Engineer: The target is a ricin B lectin domain-containing protein from Galerina marginata, and the site spans several strands and loops. The binder is an antibody Fv.

Target sequence: MSLAPGIYLIRNRKTGFYIVPNNKTSSGDLVTTIKIGDQVPKEAKLTVSVDRTGVYTIESDSNLSVADSGKTDKNGKRYLEWQEGDYQWSIKAASTGLWNIKLVNDPKFAADNFTIGRNVILVENGDASETRWEFVSSG

Starting design: VH: DVQLQESGPSLVKPSQTLSLTCSVTGDSKKRISASWIRKFPGNRLEYMGYVNYLGNTFYNPSLKSRISITRDTSKNQYYLDLNSVTTEDTATYYCANGKLVYWGQGTLVTVSA VL: DIVLTQSPATLSVTPGNSVSLSCRASQSVGPMLHWYQQKSHESPRLLIKAATLLQSGIPSRFSGSGSGTDFTLSINSVETEDFGMYFCQQSYGESTTFGGGTKLEIK

A model of the two together, with the target as the first chain:
């Protein structure tokens, strides 16, 4: 089962929070998650694309890509940034209706960091519920 | 803040190889997939192919026997080679990123004896 | 490949009036249909991403609608700077394709 290209809300299994830039998000800003209430903000609608080789991009409505920052925070957690460009991911089914978002050439998985900063981080264990993401079709 | 610019010859003779360079500048330049697009006289656009930032390629089947798209990540440059050109290859050639958001200025290439 | 058919080929309009441009795909592309403007001597400029997502810096008189096979770009109260070529482009299939374009010109 592969994820079709489209417009999605991306919700974490563990936290129920969504990856959402805000209208002031710039290149270099942290990728974070937030709780969404009854009305879905426009910015929560992310464009998911895939190329012929099966690698994905995840983009905001302002064309910023979810990307590995290559940096660690003060707690030693490698984190994600919004960046200009075409940063590419491996998105694979983890279980029914749930997906891992993984570096293409490295066993590191995007996880909601529910402890400090609400930032999305990279972890090495893809089995944990915080590495499981639901892609809710929005368009 | 990502900028692309095409360079190369403006005139190429039939049967020769058309070679163009796309130079990428800006903060995210190393994470760009590069696409080549051309616009024929008469305003028709043709997608030619890409190389993604991981090095994998796709070529439009109509060009597959003649086209090569390569990159040099140390120079942040991407290259288009189109072999065995004819006058029908006369077009303005653009490079762009993989999502076609950032475009170069375009370069007109005329194929003429 | 997925063929995109744009109509009309040429659309003449008096500034101040509203217009709609059509793009039809030969098979469903979901929402993965994008609209570009290209003025003389310029590179294509992305107006609408994924059928409906107005891009930063694009005037609010531009809007997009549709999903699947039938898509519309609407310009409410056309201004003189809007004249030029408009292209649709799909990114759903393995190979990106463009429509043939609609020329928007002064009546």
């Amino acid at each position: 089962m592969s994820l079709a290209p489209g417009i999605y809300l991306i919700r974490n299994r563990k936290t129920g929070f969504y990856i959402v830039p805000n209208n002031k998000t710039s290149s270099g800003d942290l990728v974070t998650t937030i709780k969404i209430g009854d009305q879905v903000p426009k910015e929560a609608k992310l464009t998911v694309s895939v190329d012929r080789t099966g690698v994905y991009t995840i983009e905001s409505d302002s064309n910023l890509s979810v990307a590995d920052s290559g940096k660690t925070d003060k707690n030693g957690k490698r984190y994600l940034e919004w960046q200009e460009g075409d940063y590419q991911w491996s998105i694979k089914a983890a279980s029914t209706g749930l997906w891992n978002i993984k570096l293409v050439n490295d066993p590191k998985f995007a996880a909601d960091n529910f402890t400090i900063g609400r930032n999305v981080i990279l972890v090495e264990n893809g089995d944990a519920s915080e590495t499981r993401w639901e892609f809710v079709s929005s368009g | 803040d990502v900028q692309l610019q095409e360079s190369g010859p403006s005139l190429v003779k039939p049967s020769q190889t058309l070679s163009l360079t796309c130079s990428v500048t800006g903060d995210s330049k190393k994470r760009i997939s590069a696409s080549w697009i051309r616009k024929f006289p008469g305003n028709r656009l043709e997608y030619m192919g890409y190389v993604n930032y991981l090095g994998n390629t796709f070529y439009n089947p109509s060009l597959k026997s003649r086209i090569s798209i390569t990159r040099d990540t140390s120079k942040n440059q991407y290259y288009l080679d189109l072999n065995s050109v004819t006058t029908e290859d006369t077009a303005t050639y653009y490079c762009a990123n993989g999502k076609l958001v950032y475009w170069g200025q375009g370069t007109l290439v005329t194929v003429s004896a | 490949d997925i063929v995109l058919t744009q109509s009309p080929a040429t659309l003449s309009v008096t500034p101040g009036n509203s217009v709609s441009l059509s793009c039809r795909a030969s098979q469903s592309v979901g929402p993965m249909l994008h609209w570009y403007q290209q003025k003389s001597h310029e590179s294509p400029r992305l107006l609408i991403k994924a059928a409906t997502l107005l891009q930063s810096g694009i005037p609010s008189r531009f809007s997009g609608s549709g999903s699947g096979t039938d898509f519309t770009l609407s310009i409410n109260s056309v201004e003189t700077e809007d004249f030029g070529m408009y292209f649709c482009q799909q990114s759903y299939g393995e190979s990106t394709t463009f429509g043939g374009g609609t020329k928007l010109e002064i009546k």

Analyst: All structures and outcomes here are computed rather than measured, and may be mistaken. H: and L: mark the binder's heavy and light chains, and unprefixed residues are the target's. Numbering is sequential along each chain.

Engineer: H:Asn56, in CDR-H2, rests against Thr53. Would H:p.Asn56Gly be preferred over the starting design?

Analyst: Yes, it is predicted to bind better, and is kept. Glycine only grazes Thr53, while H:Asn52 gains a hydrogen bond to it. Removing the side chain may make room for that bond.

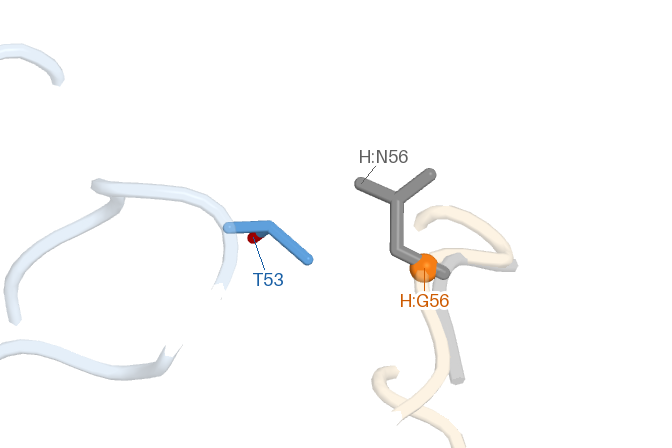
H:p.Asn56Gly beside Thr53, with the old side chain gray, the new residue orange and the target blue. Dashes in these pictures mark polar contacts in a single prediction; only those that persist from model to model count as bonds in the text.

Engineer: H:Lys99, in CDR-H3, forms salt bridges with Glu59 and Asp86 and hydrogen-bonds to Gly85's backbone. Could H:p.Lys99Asn give a tighter hold?

Analyst: No, the predicted hold stays similar, so lysine remains. Asparagine hydrogen-bonds to Glu59, and L:Met32 gains contact with Thr47, perhaps offsetting the lost salt bridges.

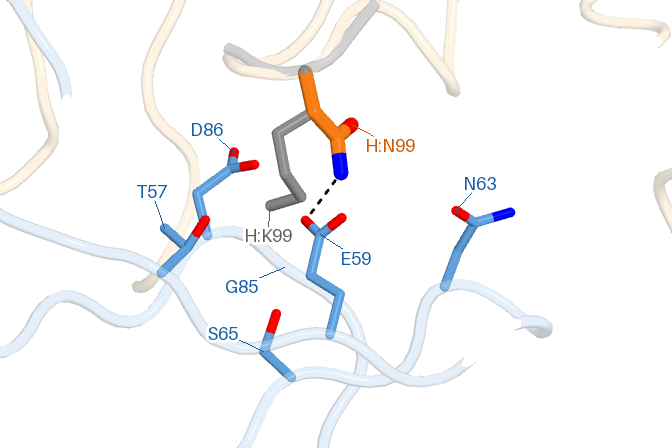
H:p.Lys99Asn near Glu59, Gly85 and Asp86.

Engineer: H:Phe58, in CDR-H2, lies against Arg52, and H:Lys99 retains its salt bridges. Does a design with H:p.Phe58Tyr and H:p.Lys99Arg bind more tightly than the best design so far?

Analyst: Yes, more tightly in the prediction, and both carry forward. Tyrosine still meets Arg52. Arginine keeps the salt bridges, touches Thr57 and hydrogen-bonds to the backbones of Asn63, Glu84 and Gly85. Its broad guanidinium group plausibly suits this oxygen-rich patch, though either substitution could contribute.

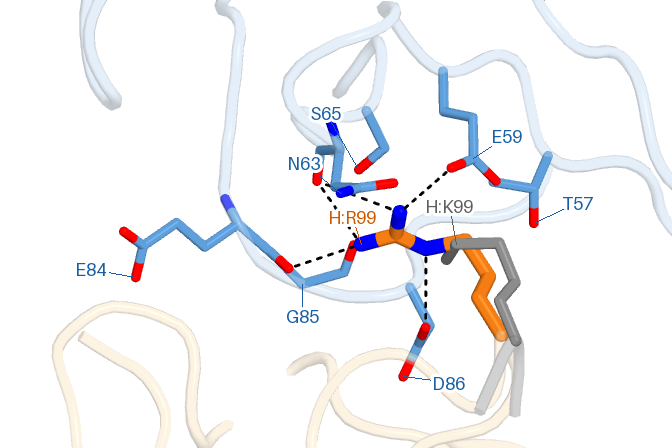
H:p.Lys99Arg among Glu59, Asn63, Glu84, Gly85 and Asp86.

Engineer: H:Ser33, in CDR-H1, touches Asp86 and hydrogen-bonds to it through its own backbone. After H:p.Ser33Val, how well does the design bind?

Analyst: It is expected to bind about as well as before, so serine stays. Valine makes the same contacts, probably because the bond needs no particular side chain.

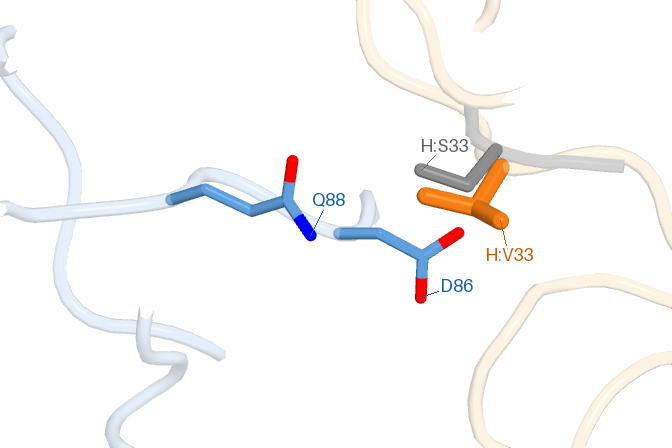
H:p.Ser33Val beside Asp86 and Gln88.

Engineer: H:Arg99 bridges Glu59 and Asp86, and L:Tyr92, in CDR-L3, leans on Pro5. Would H:p.Arg99Asn with L:p.Tyr92Phe be preferred?

Analyst: No, the best design so far is predicted to bind better. Phenylalanine still meets Pro5. Asparagine hydrogen-bonds to Glu59 and, through its backbone, Asp86, but the salt bridges vanish and L:Lys49 stops packing against Glu59. Losing arginine's network is the likelier cause, though it is not isolated.

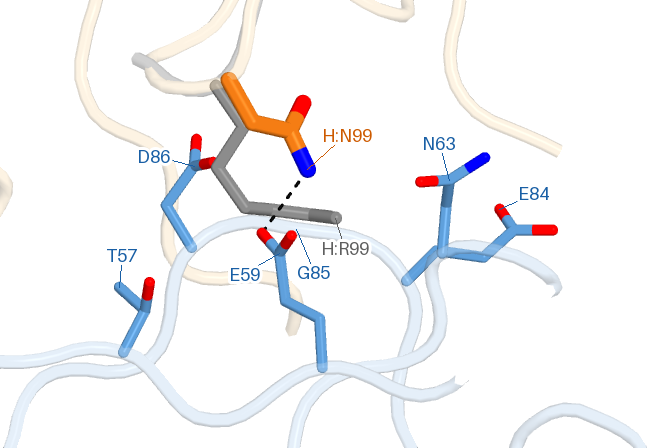
H:p.Arg99Asn near Glu59 and Asp86.

Engineer: H:Arg31, in CDR-H1, hydrogen-bonds to Gln83 and the backbones of Asp68 and Asp86, and touches Tyr87. H:Tyr53, in CDR-H2, lies along Asp86, Tyr87 and Gln88, bonding to Gln88's backbone. Could H:p.Arg31Tyr with H:p.Tyr53Trp tighten the hold?

Analyst: Yes, the modelled hold is tighter, and both are kept. H:Tyr31 rests against Gln83 and Tyr87, retaining the backbone bond with Asp86. Tryptophan hydrogen-bonds to Gln88 and Asp86's backbone, and H:Leu54 now reaches Val55. The rings may cover this stretch more fully, but their contributions cannot be separated.

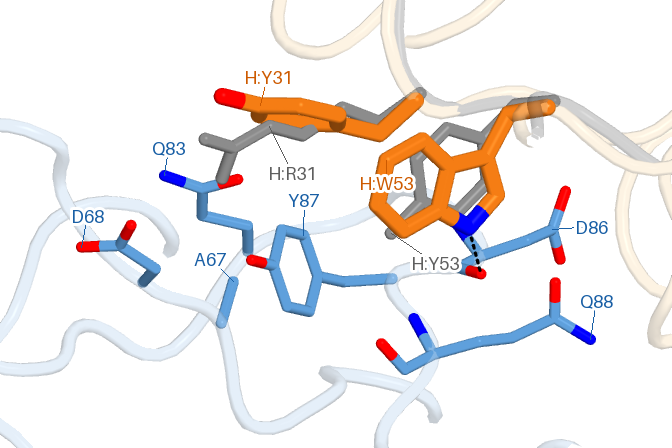
H:p.Arg31Tyr and H:p.Tyr53Trp around Gln83, Asp86, Tyr87 and Gln88.

Engineer: H:Tyr31 now meets Gln83 and Tyr87, while H:Val101, in CDR-H3, touches Asn63. Does a design with H:p.Tyr31Arg and H:p.Val101Leu bind more tightly?

Analyst: No, about as tightly by prediction, and neither is adopted. Arginine regains Asp68's backbone and leucine still touches Asn63, while backbone bonds from H:Asp1 to Glu84 and H:Arg99 to Asp86 disappear. This hints that H:Trp53 matters more than H:Tyr31, although the leucine clouds the comparison.

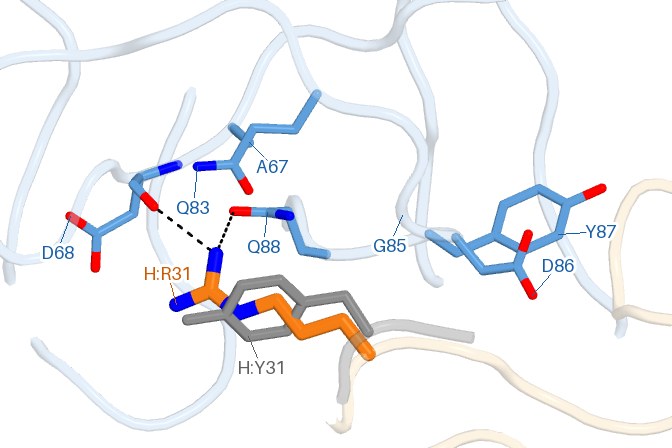
H:p.Tyr31Arg near Asp68, Gln83 and Tyr87.

Engineer: H:Asn52, in CDR-H2, hydrogen-bonds to Asp51 and Thr53, and H:Val101 contacts Asn63. How is binding after H:p.Asn52Gln and H:p.Val101Thr?

Analyst: Probably weaker, the predictions say, so both are dropped. Each new residue keeps those contacts, but H:Trp53 loses Gln88 and H:Leu54 loses Val55, while the light chain gains contacts with Thr47 and Ser62. The longer glutamine may displace CDR-H2, though threonine could share the blame.

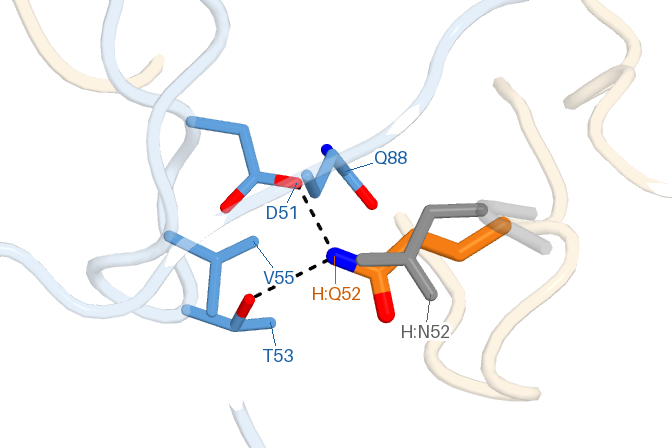
H:p.Asn52Gln with Asp51, Thr53, Val55 and Gln88.

Engineer: L:Ala50, in CDR-L2, sits against Ile7. Would L:p.Ala50Ile be preferred for engaging the target?

Analyst: No, the best design so far is predicted to bind far better. The variant cannot be placed reliably, so its contacts are unknown. A branched side chain may be too bulky here.

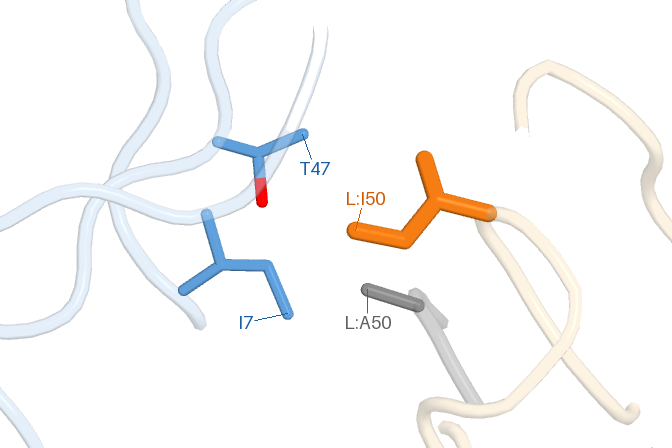
L:p.Ala50Ile beside Ile7 and Thr47.

Engineer: Could L:p.Ala50Leu, replacing that same alanine against Ile7, give a tighter hold?

Analyst: No, the predicted hold is far looser, and alanine stays. Again no trustworthy arrangement emerges. Leucine branches differently from isoleucine, suggesting that size is the shared problem.

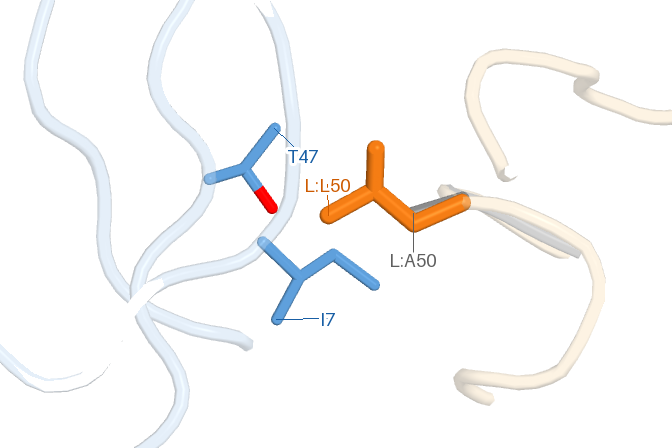
L:p.Ala50Leu laid onto the earlier design's pose, beside Ile7 and Thr47.

Engineer: H:Arg99 pairs with Glu59 and Asp86, and L:Tyr92 covers Pro5. Does a design with H:p.Arg99Asp and L:p.Tyr92Gly bind more tightly?

Analyst: No, far less tightly as modelled, and neither is kept. Aspartate puts negative charge near both acids, glycine makes no lasting contact, and L:Lys49 loses its packing against Glu59. Repulsion and lost packing could both contribute.

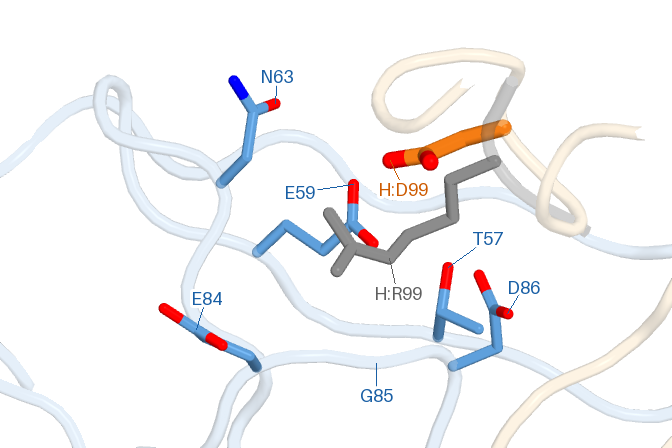
H:p.Arg99Asp near Glu59 and Asp86.

Engineer: H:Tyr58 lies against Arg52, while L:Leu53, in CDR-L2, only brushes Thr47 and Asp61. After H:p.Tyr58Lys and L:p.Leu53Gln, how well does the design bind?

Analyst: Far less well, by prediction, so both are discarded. Glutamine hydrogen-bonds to Thr47 and H:Ser33 to Gln88, but H:Leu54 loses Val55 and H:Arg99 its backbone bond to Asp86. Lysine still touches Arg52, and trading a ring for a like charge there may be costly, though neither substitution appears alone.

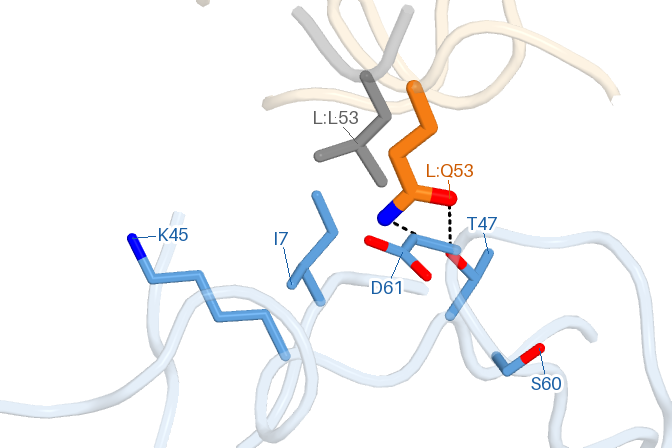
L:p.Leu53Gln near Thr47 and Asp61.

Engineer: H:Arg99 holds both acids and the backbones of Asn63, Glu84 and Gly85. Would H:p.Arg99Tyr be preferred?

Analyst: No, the arginine design is computed to bind better and stays. Tyrosine lies against Ser49, Thr57 and Asp86, but that packing apparently cannot replace the polar network.

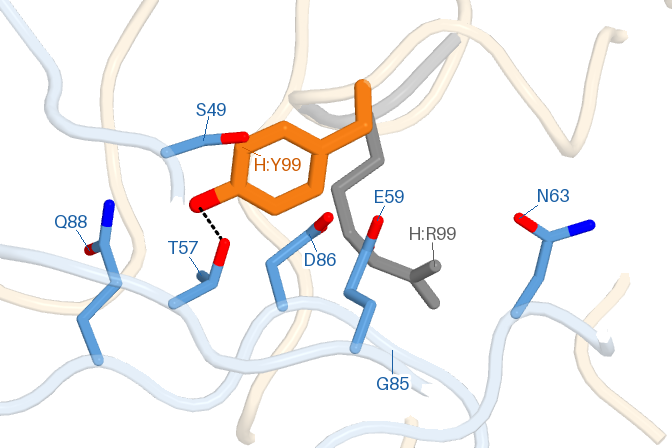
H:p.Arg99Tyr among Ser49, Thr57, Glu59 and Asp86.

Engineer: Could H:p.Arg99His, within that same network of acids and backbone bonds, tighten the hold?

Analyst: No, the expected hold is far looser, so arginine remains. Histidine hydrogen-bonds to Thr57 and touches Glu59 but forms no salt bridges, probably because it is shorter and mostly neutral. H:Asp1 and H:Trp53 also lose their bonds to Glu84 and Gln88, respectively.

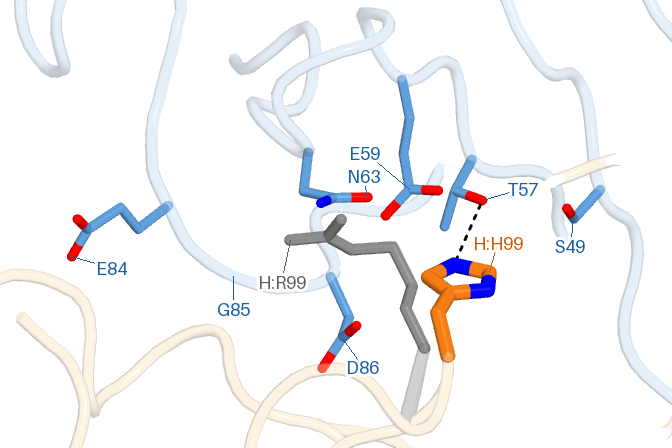
H:p.Arg99His near Thr57, Glu59 and Asp86.

Engineer: Which design is best overall?

Analyst: The one combining H:p.Arg31Tyr, H:p.Tyr53Trp, H:p.Asn56Gly, H:p.Phe58Tyr and H:p.Lys99Arg. It is predicted to bind far better than the start, with a confidently modelled interface.

Final design: VH: DVQLQESGPSLVKPSQTLSLTCSVTGDSKKYISASWIRKFPGNRLEYMGYVNWLGGTYYNPSLKSRISITRDTSKNQYYLDLNSVTTEDTATYYCANGRLVYWGQGTLVTVSA VL: DIVLTQSPATLSVTPGNSVSLSCRASQSVGPMLHWYQQKSHESPRLLIKAATLLQSGIPSRFSGSGSGTDFTLSINSVETEDFGMYFCQQSYGESTTFGGGTKLEIK

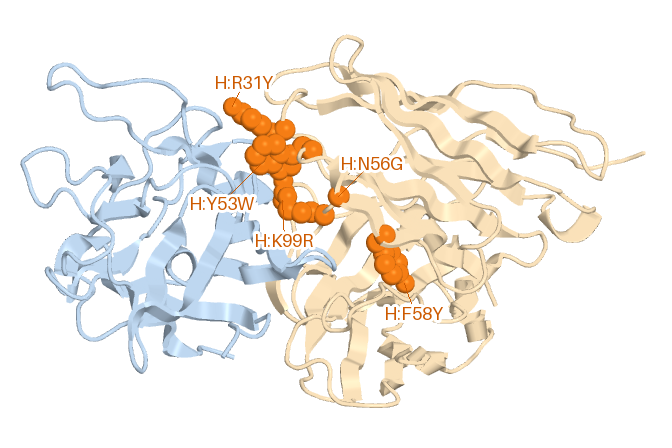
The whole final complex, with the target pale blue, the binder pale orange and side chains that differ from the start as orange spheres.

Engineer: What does this target want from a binder?

Analyst: The predictions favor arginine at H:99, reaching Glu59, Asp86 and nearby backbone, while H:Ser33, H:Asn97 and H:Gly98 also bond to Asp86. Reach and hydrogen bonding seem to matter beyond charge, since lysine fares no better than asparagine.

They also favor aromatic residues around that center: H:Trp53 along Asp86 to Gln88, H:Tyr58 against Arg52 and, less certainly, H:Tyr31, all on evidence from paired substitutions. Small residues suit H:56, where glycine may let H:Asn52 reach Thr53, and L:50, where alanine meets Ile7. H:33 tolerates valine.

They disfavor bulk at L:50 and tyrosine or histidine at H:99. Paired substitutions also warn against aspartate at H:99, lysine at H:58, a longer side chain at H:52 and stripping the ring from L:92.